Mutating a minibinder against a DUF6998 domain-containing protein

A tryptophan on a strand near the C terminus was the most distinctive residue of the site on this target, a DUF6998 domain-containing protein from Pseudomonadota. Nearby lay loops and helices mixing hydrophobic and charged side chains. The binder was a helical protein of 69 residues. Every structure and binding change below came from a model that assessed predicted interfaces, and nothing was measured.

Target sequence: MNDDVEELLVAAIDLAAKYKKLTGKPLGITGEVAEFYASKLLGLKLMEARSAGYDATGSDARKIQIKGRSLSDSSKPGQRLGSIRLEHEWDSVILVLMDDVFTVEEMWEAYRPEVTYALLAPGSKSRNERGSLSISKFKQIGRKVWPVGL

Starting binder sequence: MKFLSFEEMAKISLTPEFLEKLKKRSPKSYKRYQAYLKKVGEDNIEEFLKNEEALEVIMRVIVYQYLNQ

Co-folded model of the target and the binder:
């Protein structure tokens, strides 16, 4: 990522944090910010916009969807990820968890077999048919990939 | 819009005012930063931030927000 784009994203993060403080709503950049953190901190190569049903490739060439959530300590329990489309061509999903001022806190990764099983499992079929998993379920089927060490 | 050099950011990151804000905003990042400071020493903070890309990214966001309050 070139320095000019990084500088613009840093400024946009500040603006979005102020917007969320005043309105309670994200400014529609949560996905871009999540991709920025995942690319920078995990060494992923971002795809050009909207090209293939996934957002990045890893060093092992796996196809990755990136989901971001910006949450506060006052967020209700049972928060969910954005929709995951099983018909798209991806190998894993990375969840980027950020605080309410868009500072990254942790990232988790789950692979397609586990995500598919969780989405198709009995019990919550209508929510799971929409491709929606809770954050707690995602952590259960995945692993923390950031931070690592220290 | 004014973005600081890496050296200027490193100097701000050692101030008590910044450290208190970082601790309040992100206790996890604060603990990681303090662990890194112990590992490399305060007089090597510029080298630390240069070699620890994760903290540099987070510090850019927080320093920018600190300066624009």
């Amino acid at each position: 990522m070139n320095d000019d784009v990084e500088e613009l994203l840093v400024a946009a993060i500040d603006l979005a944090a102020k917007y969320k403080k005043l309105t309670g709503k994200p400014l529609g950049i949560t996905g871009e910010v999540a991709e920025f953190y995942a690319s920078k901190l995990l060494g992923l190569k971002l795809m050009e916009a909207r090209s293939a049903g996934y957002d990045a490739t890893g060093s092992d060439a796996r196809k990755i969807q990136i989901k971001g959530r910006s949450l506060s300590d006052s967020s209700k329990p049972g928060q969910r990820l954005g929709s995951i489309r099983l018909e798209h061509e991806w190998d894993s999903v990375i969840l980027v968890l950020m605080d309410d001022v868009f500072t990254v806190e942790e990232m988790w990764e789950a692979y397609r077999p586990e995500v598919t099983y969780a989405l198709l499992a009995p019990g919550s079929k209508s929510r799971n048919e929409r491709g929606s998993l809770s954050i707690s379920k995602f952590k259960q089927i995945g692993r923390k990939v950031w931070p690592v060490g220290l | 819009m004014k973005f600081l050099s890496f050296e200027e950011m490193a100097k701000i990151s050692l101030t008590p005012e910044f450290l208190e804000k970082l601790k309040k905003r992100s206790p996890k990042s604060y603990k990681r930063y303090q662990a890194y400071l112990k590992k490399v020493g305060e007089d090597n903070i510029e080298e630390f931030l240069k070699n620890e890309e994760a903290l540099e990214v987070i510090m850019r966001v927080i320093v920018y927000q600190y300066l624009n309050q």

Each variant was built on, and compared with, the best design so far.

1. Phe3Leu was predicted to be beneficial and was carried forward. In the binder's N-terminal loop, Phe3 had rested against Glu7 and Val10 of the target's first helix. Leucine kept both and also reached Glu6, perhaps because a flexible aliphatic side chain fitted this surface better than a flat ring.

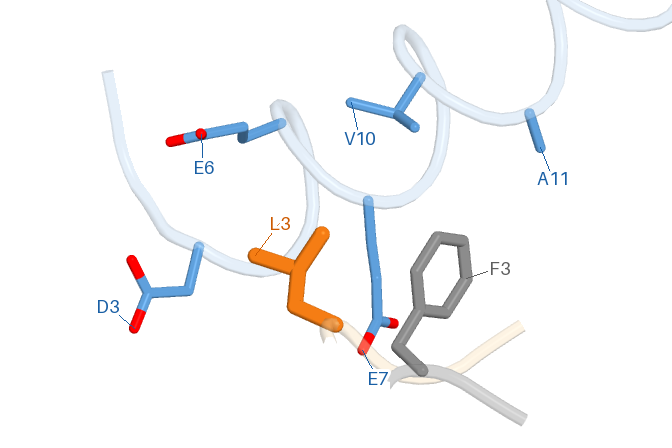
Phe3Leu beside target Glu6, Glu7 and Val10, with the old side chain in gray, the new one in orange and target residues in blue. Only one of the repeated predictions is pictured each time, with dashes for its possible hydrogen bonds; a bond that most other predictions lack is treated as absent in the text.

2. Leu4Pro was predicted to be neutral and was not kept. Neither residue at this loop position made steady contact with the target, which probably explained the tolerance. Elsewhere, binder Leu3 lost touch with target Glu6, and binder Arg25 with target Val101.

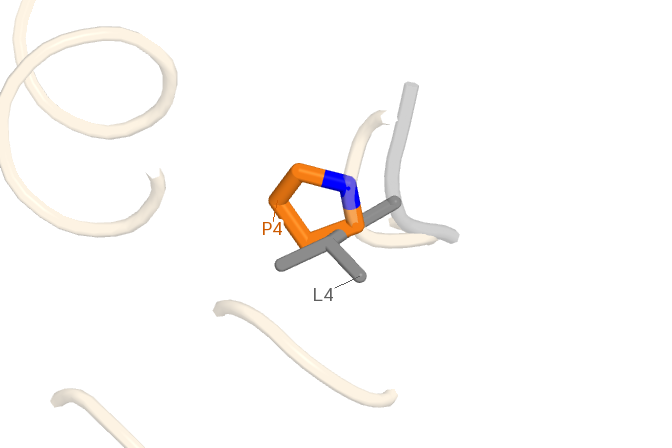
Leu4Pro, with no target residue near enough to be drawn.

3. Arg25Asp + Glu53Lys gave a much better predicted binder, which became the best design so far. In binder helix 2, aspartate lay against target Val101 as arginine had. In helix 5, Lys53 replaced a salt bridge to target Lys40 with a close approach of like charges, and binder Arg60 lost its salt bridge to target Glu6. These contacts did not explain the gain, and neither mutation could be credited alone.

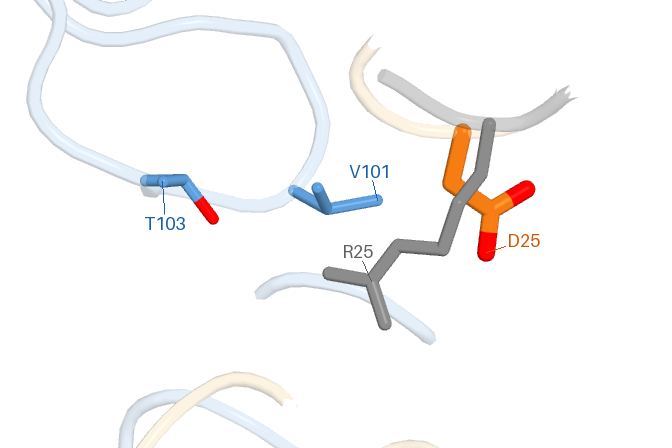
Arg25Asp near target Val101 and Thr103.

4. Ser26Phe + Tyr64Met was predicted to be strongly deleterious and was discarded. The model could no longer place the binder with confidence. Ser26, in a binder loop, had hydrogen-bonded to target Asp99, which a phenylalanine side chain cannot do. Tyr64, in helix 5, had covered target Val10, Ala11 and Asp14. Losing either the hydroxyl or the broad ring could have been responsible.

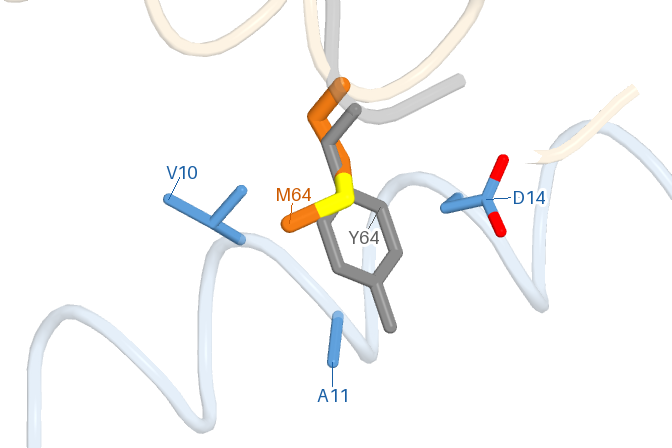
Tyr64Met beside target Val10, Ala11 and Asp14.

5. Arg32Phe made a poorer predicted binder and was dropped. From binder helix 3, arginine had hydrogen-bonded to the backbone of target Glu105. The binder now took a different pose, with Phe32 against target Glu7. Removing a polar anchor may have allowed the shift.

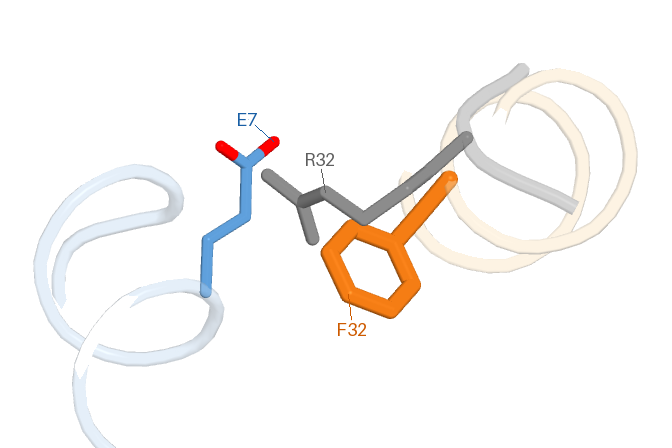
Arg32Phe near target Glu7, with the old binder laid onto the new pose.

6. Val57Ile + Tyr64Phe gave a much poorer predicted binder and was set aside. Val57, in binder helix 5, had nestled among target Phe36, Tyr37, Lys40 and Leu41, whereas the larger isoleucine reached only Phe36 and Lys40. Phe64 kept the tyrosine's contacts with target Val10, Ala11 and Asp14. A poorer fit at position 57 was plausible, though the missing hydroxyl at 64 could also have mattered.

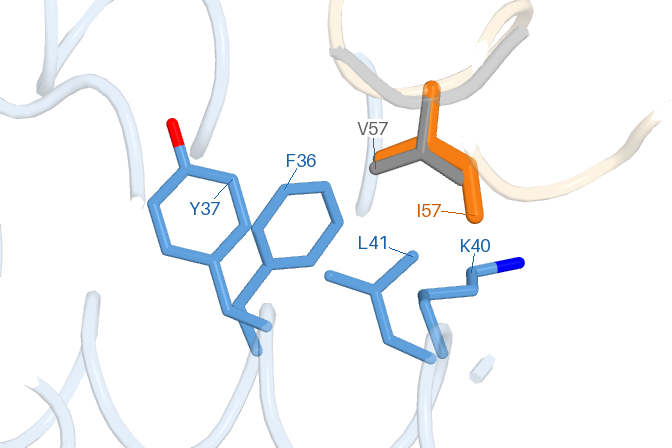
Val57Ile among target Phe36, Tyr37, Lys40 and Leu41.

7. Asp25Ser was predicted to be deleterious, so aspartate stayed. Both side chains touched target Val101, and the salt bridge from binder Arg60 to target Glu6 even returned. This single mutation showed a preference for aspartate over serine, but the contacts gave no reason for it.

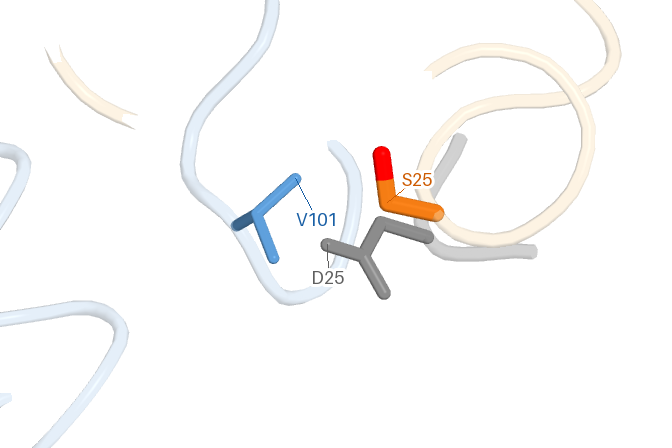
Asp25Ser beside target Val101.

8. Ile62Val + Tyr64Lys was a much poorer predicted binder and was not retained. No reliable pose emerged. Both positions lay in binder helix 5, where Ile62 had leaned on target Thr103. Lysine at 64 might have paired with target Asp14, but was probably a poor substitute for a ring over Val10 and Ala11. The shorter side chain at 62 may have added to the loss.

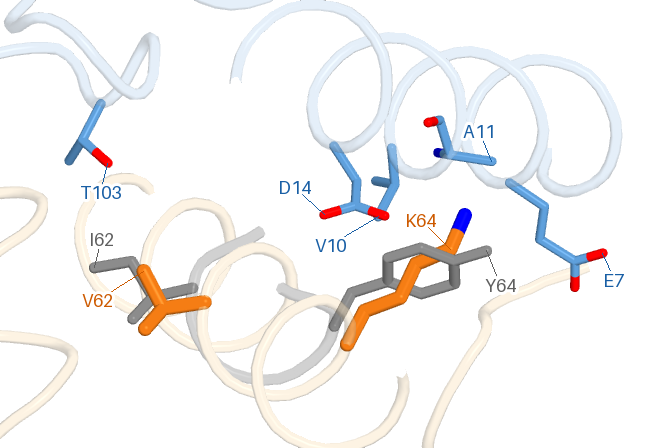
Tyr64Lys + Ile62Val near target Val10, Ala11, Asp14 and Thr103, with the variant laid onto the earlier design's pose.

9. Lys2Tyr + Tyr36Trp was predicted to be highly deleterious and was rejected. The binder's placement became uncertain. Lys2, in the N-terminal loop, had only grazed target Glu7, while Tyr36, in helix 3, had rested on target Leu150. Both replacements added bulk, but these peripheral contacts did not account for so large an effect.

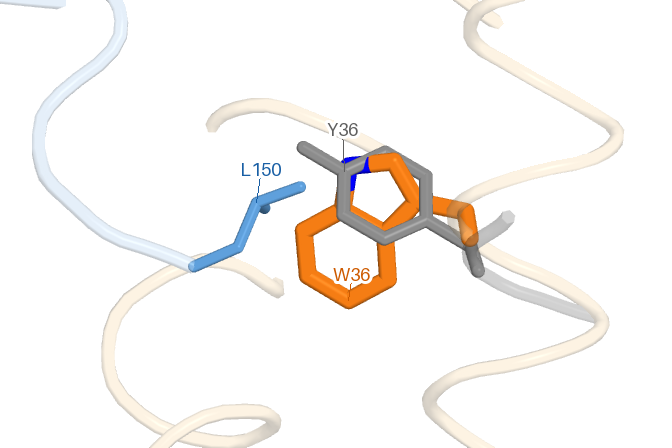
Tyr36Trp beside target Leu150.

10. Val57Leu + Gln65Ile yielded a far poorer predicted binder and was abandoned. The model settled on no dependable arrangement. Leucine may have crowded the hollow formed by target Phe36, Tyr37, Lys40 and Leu41. Further along binder helix 5, Gln65 had touched target Asp14 and hydrogen-bonded to the backbone of Val101, a bond that isoleucine's side chain could not supply.

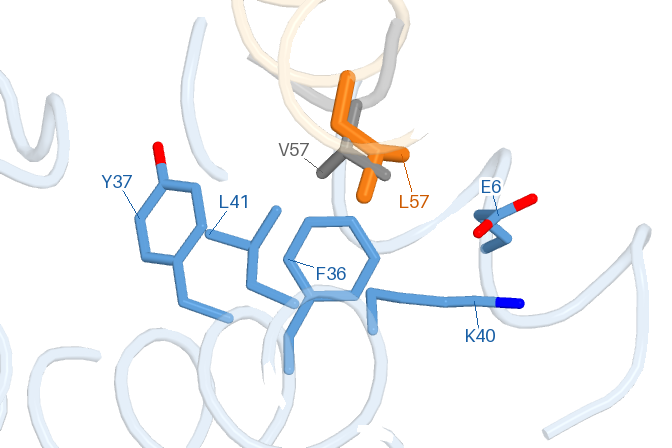
Val57Leu near target Phe36, Tyr37, Lys40 and Leu41.

11. Ala54Gly + Ile58Val was predicted to be beneficial, and both mutations were carried forward. Each trimmed a side chain of binder helix 5 facing target Trp146. Ala54 had pressed against the tryptophan, whereas Gly54 only brushed it and Leu41. Val58 kept isoleucine's contact with Trp146 but gave up target Val104. Less bulk may have let the helix settle beside the large ring, although the two mutations were not separated.

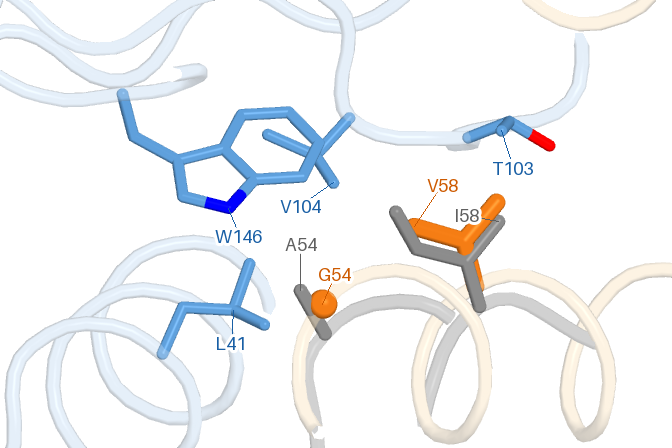
Ala54Gly + Ile58Val near target Leu41, Val104 and Trp146.

12. Tyr36Asn + Val57Ala was predicted to be neutral, leaving the best design so far unchanged. Asn36 made no steady contact in place of tyrosine's with target Leu150, and Ala57 retained only target Phe36 and Lys40. Binder Val58 traded Trp146 for target Tyr37, Leu41 and Val104, while binder Val61 left Tyr37 and Lys53 moved away from Lys40. The neighboring valine thus appeared to take over some of the lost packing.

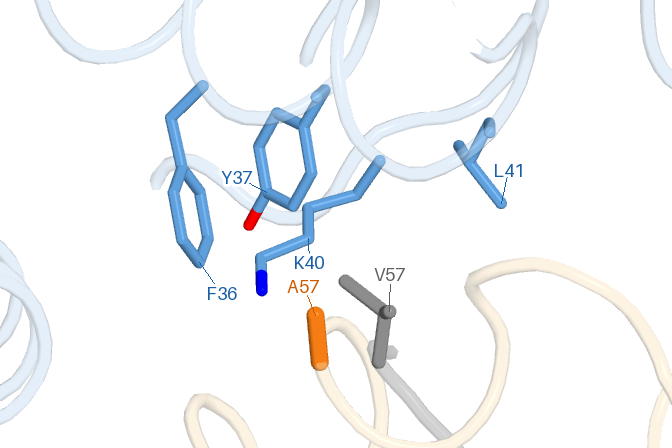
Val57Ala among target Phe36, Tyr37, Lys40 and Leu41.

13. Lys28Glu was predicted to be severely deleterious and was discarded. Lys28, in binder helix 3, had lain along target Glu105 and formed a salt bridge with it. After the charge reversal, no convincing pose was found. With Glu106 also nearby, repulsion from this acidic stretch of the target was the likely cause.

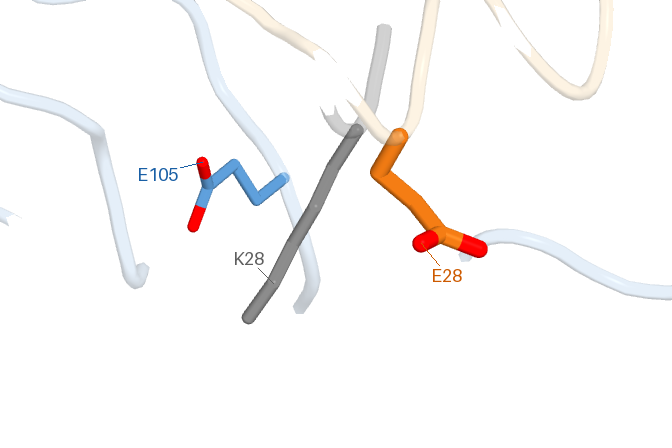
Lys28Glu near target Glu105, with the variant laid onto the earlier design's pose.

14. Lys39Trp + Asn68Ala produced a much poorer predicted binder and was dropped. The complex could not be modelled confidently. Lys39, in binder helix 3, had just skimmed target Leu150. Asn68, at the end of helix 5, had hydrogen-bonded to target Lys18 through its backbone, which alanine could in principle also do. The contacts left the cause unclear.

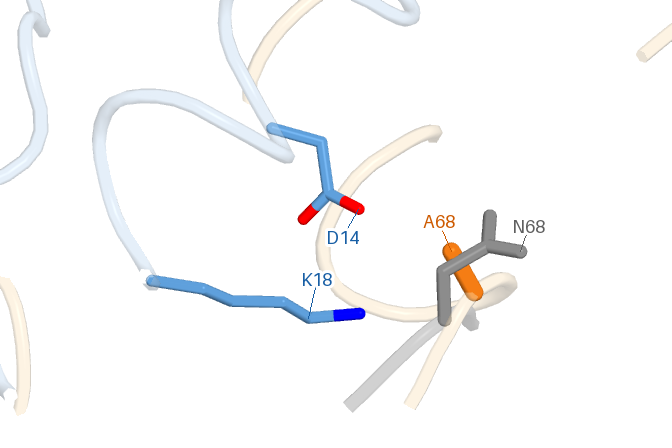
Asn68Ala near target Asp14 and Lys18.

15. Tyr36Leu + Gly54Phe was a poorer predicted binder and was not adopted. Leu36 kept only a glancing contact with target Leu150. Phe54 lay against target Trp146 more fully than glycine had, and binder Lys53 moved away from target Lys40. Since variant 12 had tolerated losing the Leu150 contact, bulk at position 54 was the likelier, though unproven, cause.

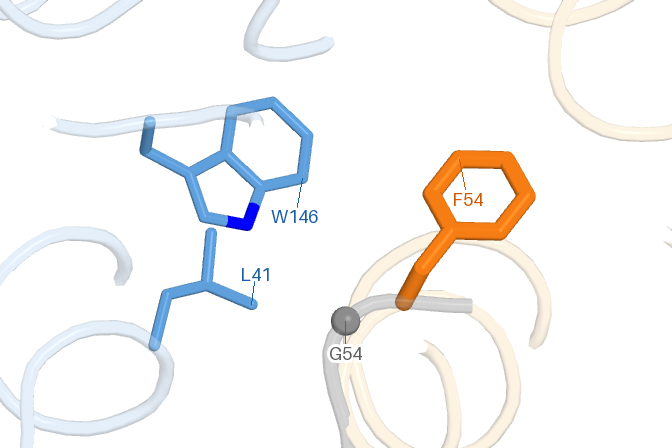
Gly54Phe beside target Leu41 and Trp146.

16. Leu3Phe + Tyr36Glu was predicted to be strongly deleterious and was set aside. Phe3 added target Val10 to leucine's contacts, now Glu6 and Glu7, while Glu36 had no steady partner. Binder Val57 lost target Tyr37 and Leu41, and Lys53 drew away from Lys40. The result agreed with the preference for leucine in variant 1, but the extra negative charge facing an acidic target may also have contributed.

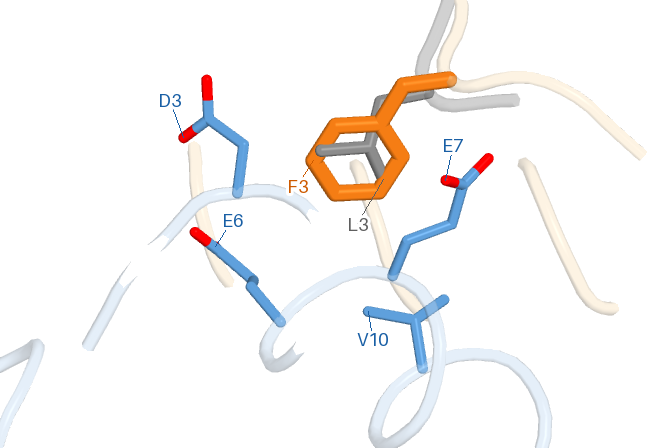
Leu3Phe beside target Asp3, Glu6, Glu7 and Val10.

17. Arg32Tyr + Asn68Gln gave a poorer predicted binder and was not kept. Arg32 by now rested on target Pro147 and Leu150. Tyrosine preserved these contacts and also met Glu105, hydrogen-bonding to its backbone. Gln68 kept the backbone bond to target Lys18 and reached Asp14. Meanwhile, binder Lys28 switched its salt bridge from Glu105 to Glu106, Val58 gained target Tyr37 and Leu41, Val57 lost Tyr37, and Lys53 left Lys40. As phenylalanine had also fared worse at position 32, the positive charge may have been what counted.

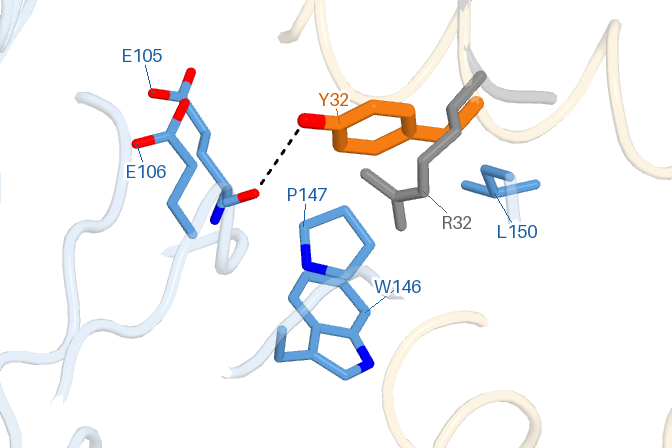
Arg32Tyr near target Glu105, Trp146, Pro147 and Leu150.

18. Ala35Glu + Asn68Arg was predicted to be highly deleterious and was rejected. No trustworthy pose was obtained. Ala35, in binder helix 3, had lightly touched target Leu150, so glutamate brought charge to a nonpolar neighbor. Arginine at 68 might have been repelled by target Lys18, though charge could not explain the earlier variants at that position.

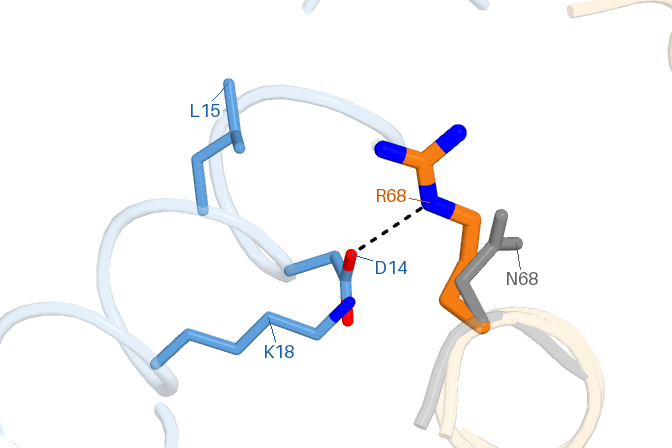
Asn68Arg near target Asp14, Leu15 and Lys18.

19. Ala35Asn + Gln65Lys made a far poorer predicted binder and was discarded. The binder's position was left unresolved. Asparagine put a larger, polar group near target Leu150. Lysine replaced the amide that had bonded to the backbone of target Val101, and any attraction to Asp14 apparently did not compensate. Either mutation could have been at fault.

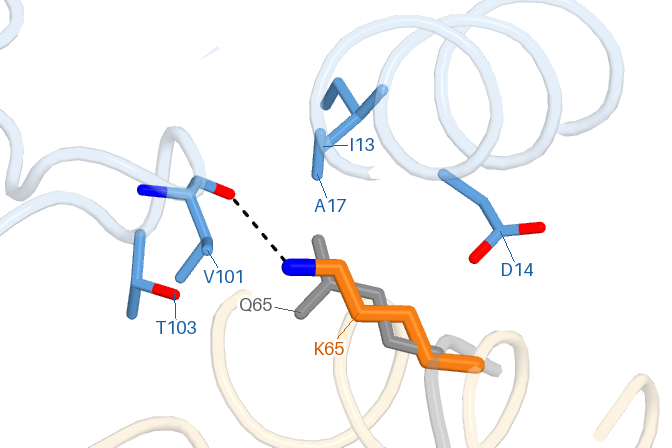
Gln65Lys near target Ile13, Asp14, Val101 and Thr103.

The best design overall was variant 11, carrying Phe3Leu + Arg25Asp + Glu53Lys + Ala54Gly + Ile58Val. It was a much better predicted binder than the starting design, and its interface was modelled with confidence.

Final binder sequence: MKLLSFEEMAKISLTPEFLEKLKKDSPKSYKRYQAYLKKVGEDNIEEFLKNEKGLEVVMRVIVYQYLNQ

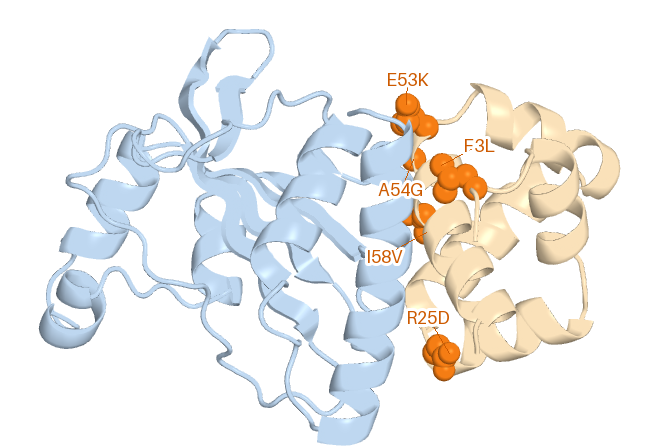
The final complex, with the target in pale blue, the binder in pale orange and side chains that differ from the start as orange spheres.

For this target, the predictions favored a binder whose helix 5 carried most of the interface on compact hydrophobic side chains: Gly54 and Val58 by target Trp146, Val57 among Phe36, Tyr37, Lys40 and Leu41, Val61 against Ile13 and Tyr37, and Ile62 against Thr103. Further along, they favored Tyr64 over target Val10, Ala11 and Asp14, the Gln65 amide at the Val101 backbone, and Asn68 by Lys18. These helix 5 preferences were tentative, as they rested on paired mutations and Val61 was never varied.

Single mutations gave the clearest evidence, favoring lysine at binder position 28 opposite target Glu105, leucine over phenylalanine at 3, aspartate over serine at 25, and arginine over phenylalanine at 32. Lys53 belonged to the best design despite sitting near target Lys40, but was never tested alone. Positions 4 and 36 had some latitude, the latter shown only by asparagine alongside Val57Ala.

The predictions argued most directly against a negative charge at binder position 28. They also discouraged rings at 32, added bulk at 54 or 57, and replacing Ser26, Tyr64 or Gln65. Extra contacts or salt bridges did not by themselves make a better predicted binder.